Side-chain swaps in a minibinder against a Nitrospira response regulator

The target is a two-component system response regulator from Nitrospira, or possibly one domain of it.

Target sequence: MKHTVLVVEDEQDTADLLKRVLEREGFSVLQAKDGRQASALIGTVRPPSLVLLDLVVPYVSGPEVLKLLRHHPDWKNIPVIVVSADNYEPDIQRALSEGATAYVTKQKGSVGLLQAIKRLLAAAPAQGQMVAKVASAAPRKGRVSMRRRLQSNQRKKRAA

Starting binder: MTKEELREKLAETAREAKRAEDAPRELIKFADFLLMLIGEETSEEDLREALRTLERQRRARRAQ

Structure prediction before any mutation:
């Protein structure tokens, strides 16, 4: 069975190369060039096997797309890999707490993007996070009582 | 050349492209992606295409 990967990425050359790399590995690729396109696909097309999500995309942000994914009855269990050049621990923890399955960065020693995709799609149980190495590097950040502000800011009502 | 040498050249070229003070956002994003993608699993064909794309973006910038 051929897996479909949804790629949410606004930089065209990046999206093109990622599509070619994934197709060489035997995946079908569905692309969204921004958060508005990504939002429109959720619930409209057959759910993909995995989502690659850039946090910084126009219109609807990556974190908002992630929220929409997790609140959709047919997409809520799809693995989501957040891909980012940023390794700021608070952003990593926020993405994981909001439902990202893995967070891939260019940090030394991190699991590569293709390896992360293959591991998540190998029918492994959805029990581990691919960013355990990064999460262990900064586990103490959640001690600053910021959860009320985070929850109240974006959870009231979303038209998406 | 060897696949390993190609990976090294691509990584070095991507880092150089990012360091230019006037590097456009698109080039920086592509370079960052390459640095996250390049690994033992990346095929030689994909590495060559990535290098061509990186050089094309850099050349288009010089034409400005």
């Amino acid at each position: 069975m051929k897996h479909t990967v949804l790629v949410v990425e606004d930089e065209q050359d990046t999206a093109d190369l990622l599509k070619r790399v994934l197709e060489r590995e035997g995946f079908s690729v569905l692309q969204a060039k921004d958060g508005r396109q990504a939002s429109a696909l959720i619930g409209t097309v057959r759910p993909p096997s995995l989502v690659l999500l850039d946090l910084v995309v126009p219109y609807v942000s990556g974190p908002e797309v992630l929220k929409l994914l997790r609140h959709h009855p047919d997409w809520k269990n799809i693995p989501v890999i957040v891909v980012s050049a940023d390794n700021y621990e608070p952003d990593i923890q926020r993405a994981l707490s909001e439902g990202a399955t893995a967070y891939v960065t260019k940090q030394k020693g991190s699991v590569g993007l293709l390896q992360a995709i293959k591991r998540l799609l190998a029918a492994a149980p959805a029990q581990g996070q691919m960013v355990a190495k990064v999460a262990s590097a900064a586990p103490r950040k959640g001690r600053v009582s910021m959860r009320r502000r985070l929850q109240s800011n974006q959870r009231k009502k979303r038209a998406a | 050349m060897t696949k390993e040498e190609l990976r090294e050249k691509l990584a070095e070229t991507a880092r150089e492209a990012k360091r230019a003070e006037d590097a456009p956002r698109e080039l920086i994003k592509f370079a960052d992606f390459l640095l996250m993608l390049i690994g033992e699993e990346t095929s030689e064909e994909d590495l060559r295409e990535a290098l061509r794309t990186l050089e094309r973006q850099r050349r288009a910038r010089r034409a400005q």

Every structure and every change in binding here is a computed prediction, not a measurement.

The first trial swaps alanine 50 to valine in the binder's third helix, where Ala50 rests against the target's Leu17. The swap may render the binder far less potent than the starting design, and it is dropped. No reliable bound arrangement emerges, but valine's branched side chain plausibly needs more room than this spot offers.

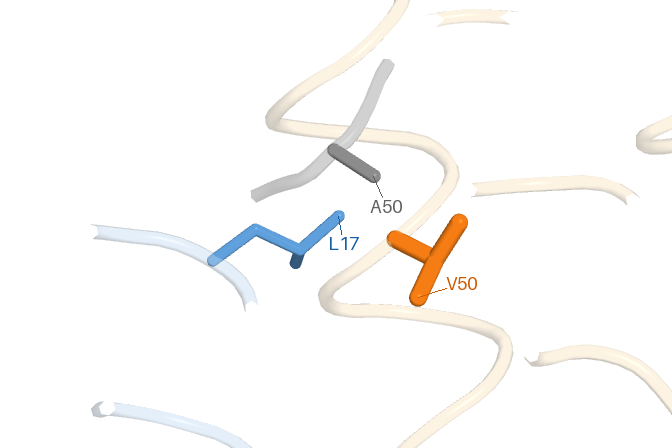
Alanine 50 to valine beside the target's Leu17, with the old side chain in gray, the new one in orange and target residues in blue. Dashes in these pictures mark polar contacts in a single prediction; only those that persist from model to model count as bonds in the text.

Next comes phenylalanine 30 to asparagine, in the second helix. The binder's Phe30 lies across the target's Asp13, Thr14 and Leu17. The variant's predicted grip loosens sharply, and its position on the target becomes uncertain. A small polar amide probably cannot replace the ring's broad packing surface.

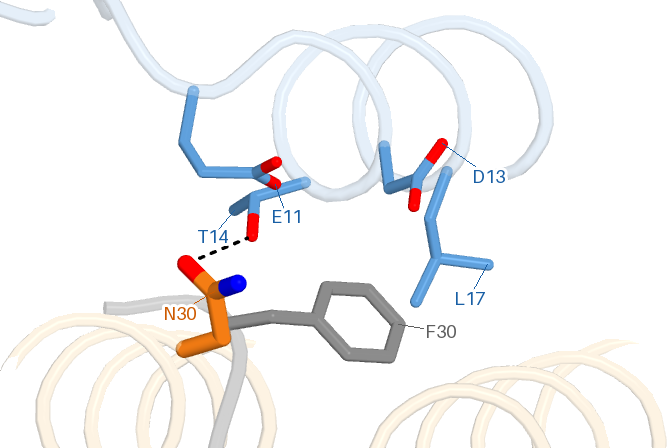
Phenylalanine 30 to asparagine, with the target's Glu11, Asp13, Thr14 and Leu17.

The third trial changes lysine 29 to glutamate. The binder's Lys29 forms salt bridges with the target's Glu9, Asp10 and Asp54, and hydrogen bonds to the backbone of its Val56. The computed verdict: likely a far poorer binder than the start. No convincing complex forms, presumably because the acidic cluster repels the new negative charge.

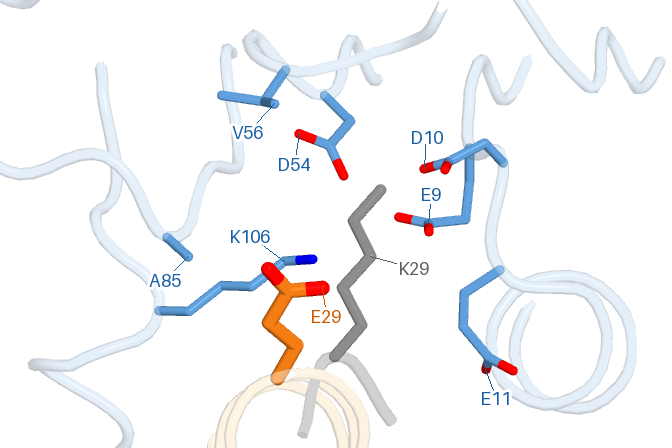
Lysine 29 to glutamate, with the target's Glu9, Asp10, Glu11, Asp54 and Val56.

One turn back along the binder's helix, the swap is arginine 25 to isoleucine. Arg25 pairs with the target's Asp10. When isoleucine is introduced, predicted binding declines. Ile25 finds no lasting contact, and the binder's distant Ser43 loses its hydrogen bond to the target's Arg24. The missing salt bridge is the simplest explanation.

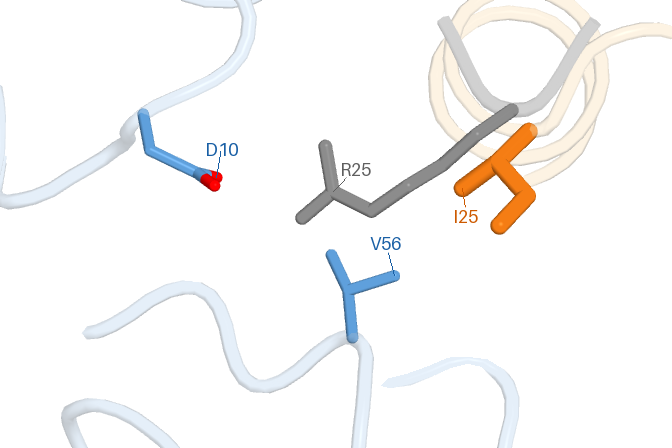
Arginine 25 to isoleucine, with the target's Asp10 and Val56.

The fifth trial swaps phenylalanine 30 to arginine, revisiting the binder ring that covers the target's Asp13, Thr14 and Leu17. Relative to the start, this greatly weakens the modelled association and leaves no dependable placement. Arginine could in principle pair with Asp13, so this result and the asparagine one suggest that nonpolar packing matters more here.

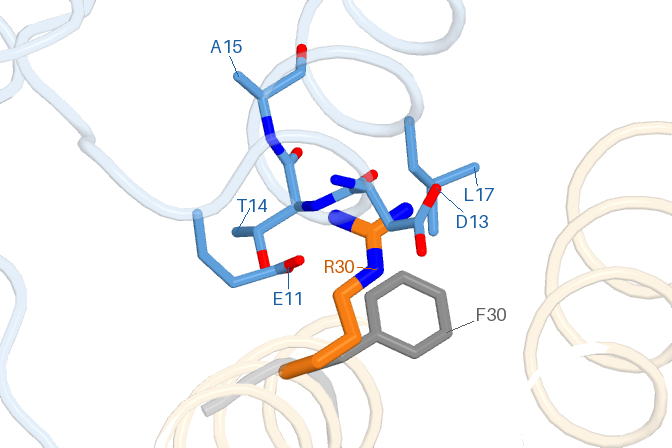
Phenylalanine 30 to arginine, laid onto the earlier design's pose, with the target's Asp13, Thr14 and Leu17.

In the third helix, the next swap is threonine 53 to aspartate. The binder's Thr53 sits against the target's Asp13. By prediction, the swap may make the binder much less potent than the start. The new contacts are uncertain, but two carboxylates this close would be expected to repel.

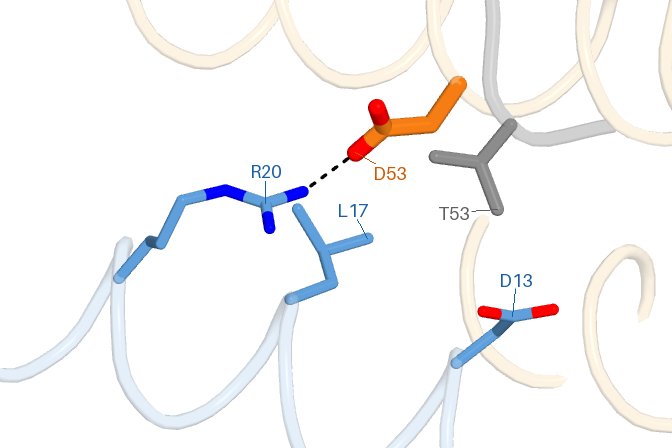
Threonine 53 to aspartate, with the target's Asp13, Leu17 and Arg20.

The seventh trial combines glutamate 26 to tyrosine, lysine 29 to serine and aspartate 46 to leucine. These binder residues respectively touch the target's Glu11, engage its acidic cluster, and form salt bridges with its Arg20 and Arg24. The modelled grip loosens drastically, with no clear docking position. Losing charge pairs on both helices is a plausible cause, though no single swap can be blamed.

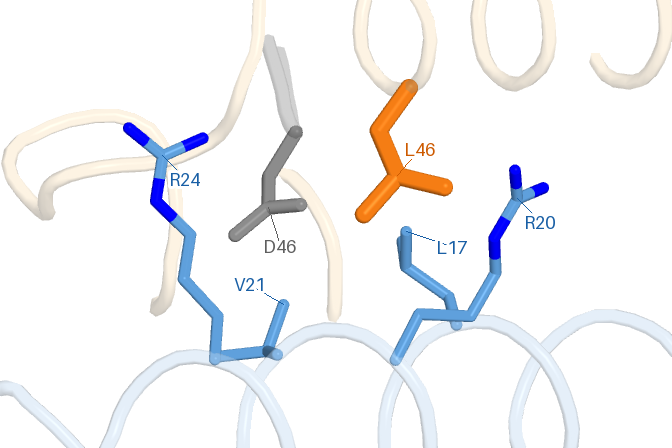
Aspartate 46 to leucine, with the target's Leu17, Arg20, Val21 and Arg24.

Then comes methionine 36 to arginine. From the second helix, the binder's Met36 nestles against the target's Val83, Ser84, Thr105 and Lys106. The prediction: likely a much poorer binder than the start, which remains the best design so far. The variant cannot be placed reliably, perhaps because it brings a bulky positive group into a partly nonpolar site beside Lys106.

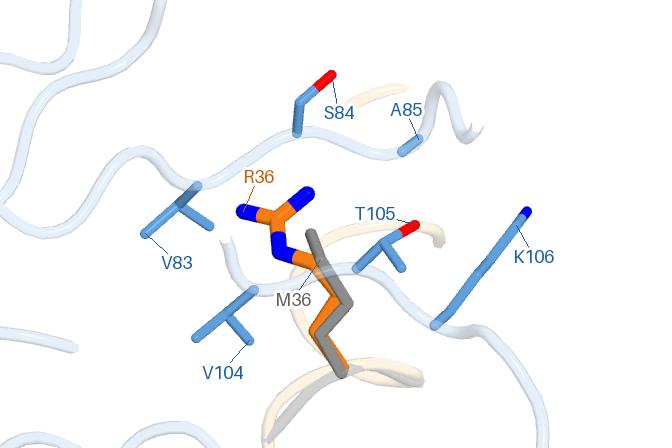
Methionine 36 to arginine, laid onto the earlier design's pose, with the target's Val83, Ser84, Thr105 and Lys106.

The ninth trial swaps threonine 42 to valine in the loop between the binder's second and third helices. Thr42 has no consistent contact with the target. When valine is introduced, predicted binding improves, making this the best design so far. Val42 only grazes the target's Val21, but the binder's Glu40 now meets the target's Gly112 and hydrogen bonds to the backbone of its Leu113. The binder's Met36 trades the target's Ser84 for Val104, while binder residues Glu45 and Asp46 stop packing against the target's Arg24. Replacing a hydroxyl with a methyl may help indirectly, by resettling the loop.

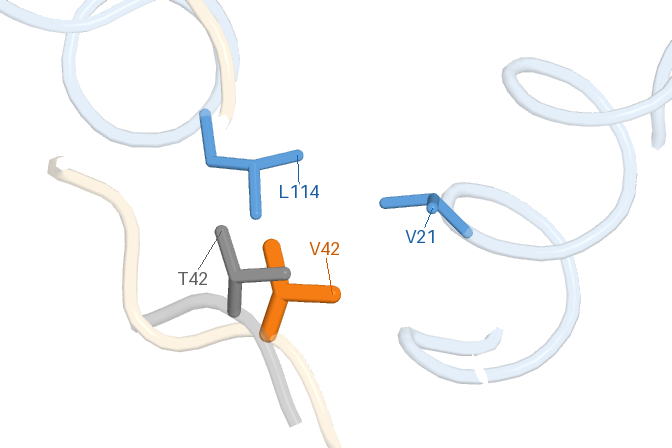
Threonine 42 to valine, with the target's Val21 and Leu114.

With Val42 carried forward, the next swap is aspartate 32 to tryptophan. The binder's Asp32, in the second helix, lies against the target's Ala85 and Lys106. Relative to the best design so far, the computed association weakens greatly. The binder sits differently, and Trp32 touches only Ala85. The large ring may not fit the earlier arrangement, and it offers Lys106 no negative charge.

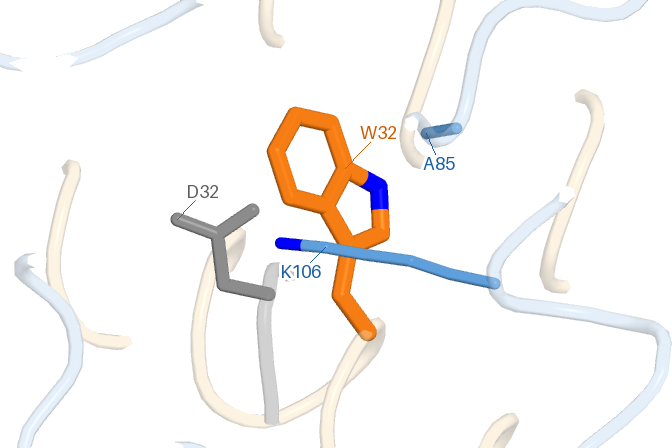
Aspartate 32 to tryptophan, the old binder laid onto the new pose, with the target's Ala85 and Lys106.

The eleventh trial joins lysine 29 to glycine, serine 43 to threonine and aspartate 46 to glycine. In the binder, Lys29 holds the target's acidic cluster, Ser43 hydrogen bonds to its Arg24, and Asp46 pairs with its Arg20 and Arg24. Together the swaps are predicted to leave the binder far less potent than the best design so far. No trustworthy complex results. The glycines remove charges and may destabilize the helices, but the individual effects cannot be separated.

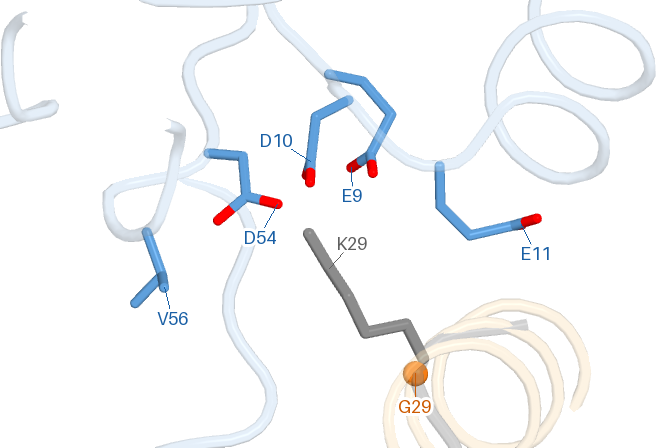
Lysine 29 to glycine, laid onto the earlier design's pose, with the target's Glu9, Asp10 and Asp54.

Next is alanine 50 to glycine. In the best design so far, the binder's Ala50 just brushes the target's Leu17. The predicted grip tightens, and the swap is kept. Gly50 touches Leu17 just as lightly, but the binder's Glu49 now packs against that leucine, while its Met36 leaves the target's Val104. Taken with the valine trial, this suggests that less bulk here lets the third helix settle closer.

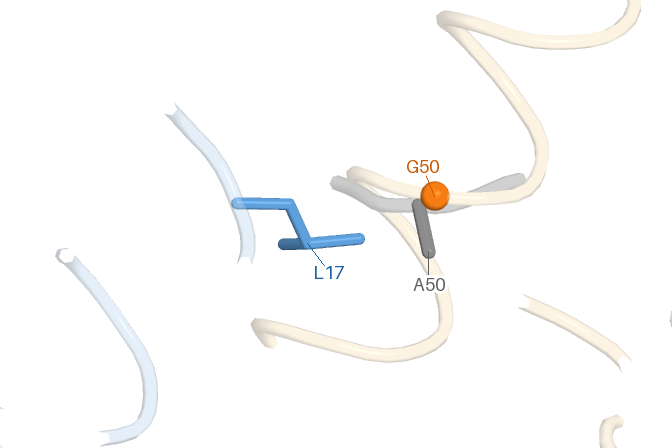
Alanine 50 to glycine, with the target's Leu17.

The thirteenth trial swaps isoleucine 38 to valine, glycine 39 to glutamine and serine 43 to alanine. Ile38 and Gly39 end the binder's second helix without steadily touching the target, while its loop residue Ser43 hydrogen bonds to the target's Arg24. The computed outcome: likely a better binder than the best design so far, so all three are carried forward. Val38 stays out of contact, Gln39 hydrogen bonds to the backbone of the target's Lys106, and Ala43 leans on Arg24 without the hydrogen bond. Glutamine's reach may help, but the trial does not isolate it.

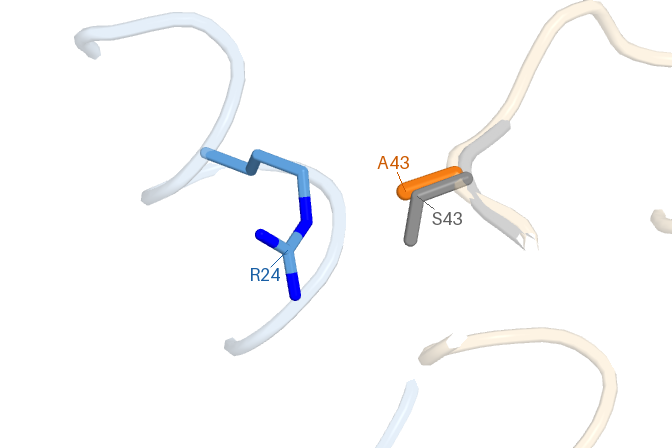
Serine 43 to alanine, with the target's Arg24.

Farther along the binder, the swap is glutamine 57 to tyrosine. Gln57, in the third helix, hydrogen bonds to the target's Asp13. When tyrosine is introduced, predicted binding holds about steady, and the swap is not kept. Tyr57 lies against Asp13 and hydrogen bonds to both it and the target's Glu11. The contacts do not explain why these additions bring no clear gain.

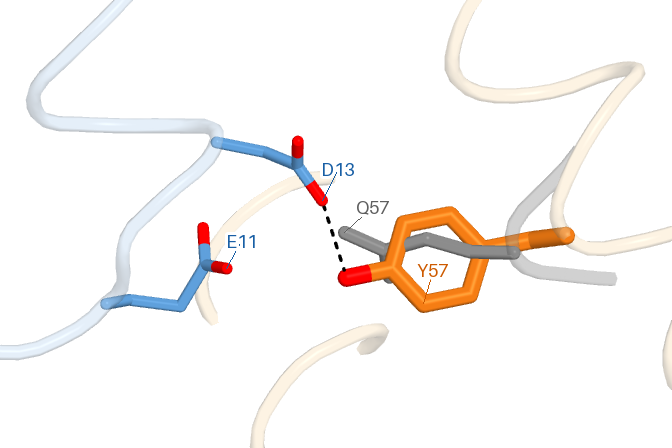
Glutamine 57 to tyrosine, with the target's Glu11 and Asp13.

The fifteenth trial combines phenylalanine 30 to tyrosine, alanine 43 to serine and glycine 50 to alanine. These binder residues respectively cover the target's Asp13, Thr14 and Leu17, rest on its Arg24, and skim its Leu17. Relative to the best design so far, the modelled association weakens. Tyr30 and Ala50 keep their predecessors' contacts and Ser43 regains its hydrogen bond, but the binder's Glu49 no longer packs against the target's Leu17 and Arg20. Undoing the helpful Gly50 swap may contribute, so tyrosine cannot be judged alone.

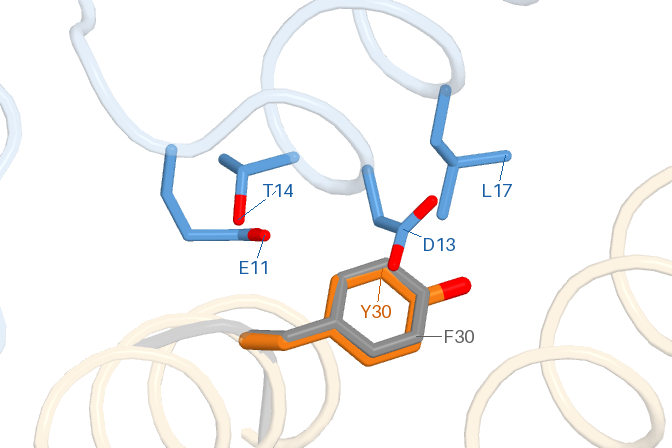
Phenylalanine 30 to tyrosine, with the target's Glu11, Asp13, Thr14 and Leu17.

The sixteenth trial swaps lysine 29 to serine by itself. The binder's Lys29 still pairs with the target's Glu9, Asp10 and Asp54. The variant's predicted grip loosens compared with the best design so far. Ser29 makes only glancing contact with the target's Glu11, Thr14 and Lys106, and is probably too short, as well as uncharged, to hold the acidic cluster.

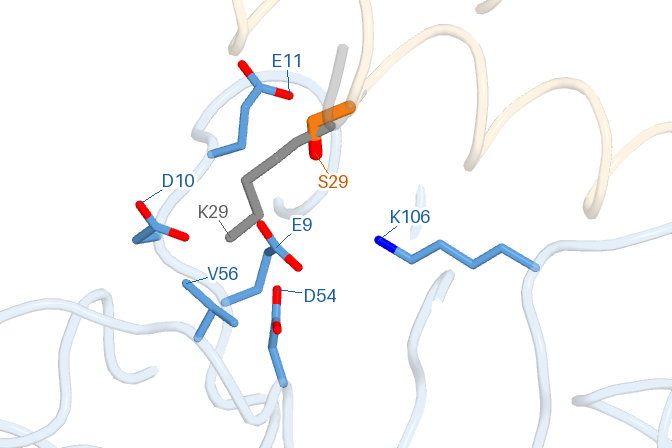
Lysine 29 to serine, with the target's Glu9, Asp10, Glu11, Asp54 and Lys106.

The best design overall comes from the thirteenth trial. It carries Val38, Gln39, Val42, Ala43 and Gly50, and is predicted to bind far better than the start, with a confidently modelled interface.

Final binder: MTKEELREKLAETAREAKRAEDAPRELIKFADFLLMLVQEEVAEEDLREGLRTLERQRRARRAQ

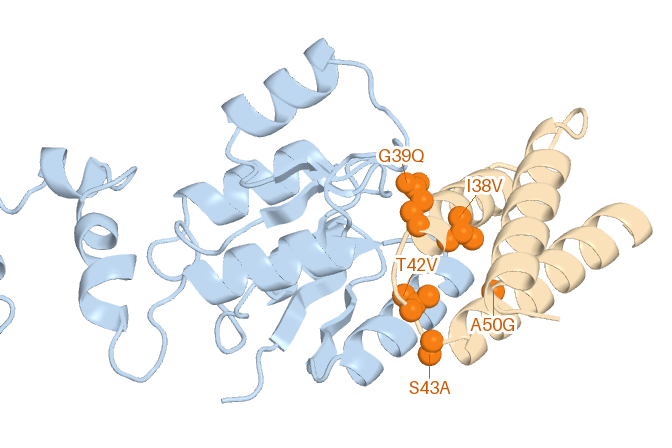
The whole final complex, with the target in pale blue, the binder in pale orange and side chains that differ from the start as orange spheres.

For this target, the predictions favor a nonpolar center flanked by matching charges. The binder's second helix supplies the center: Phe30, with the untested Phe33 and Leu37, covers the target helix from Thr14 to Val21, and Met36 fits beside the target's Val83 and Lys106. Binder positions 25 and 29 do best with long positive side chains facing the target's acidic cluster. The binder's Asp32 complements the target's Lys106, and its Asp46 complements the target's Arg20 and Arg24, though Asp46 is only ever swapped alongside other residues.

The predictions also favor glycine at binder position 50, valine at 42, and Val38, Gln39 and Ala43 as a set. They argue against removing or reversing the charge at 29, asparagine or arginine at 30, arginine at 36, aspartate at 53, and added bulk at 32 or 50.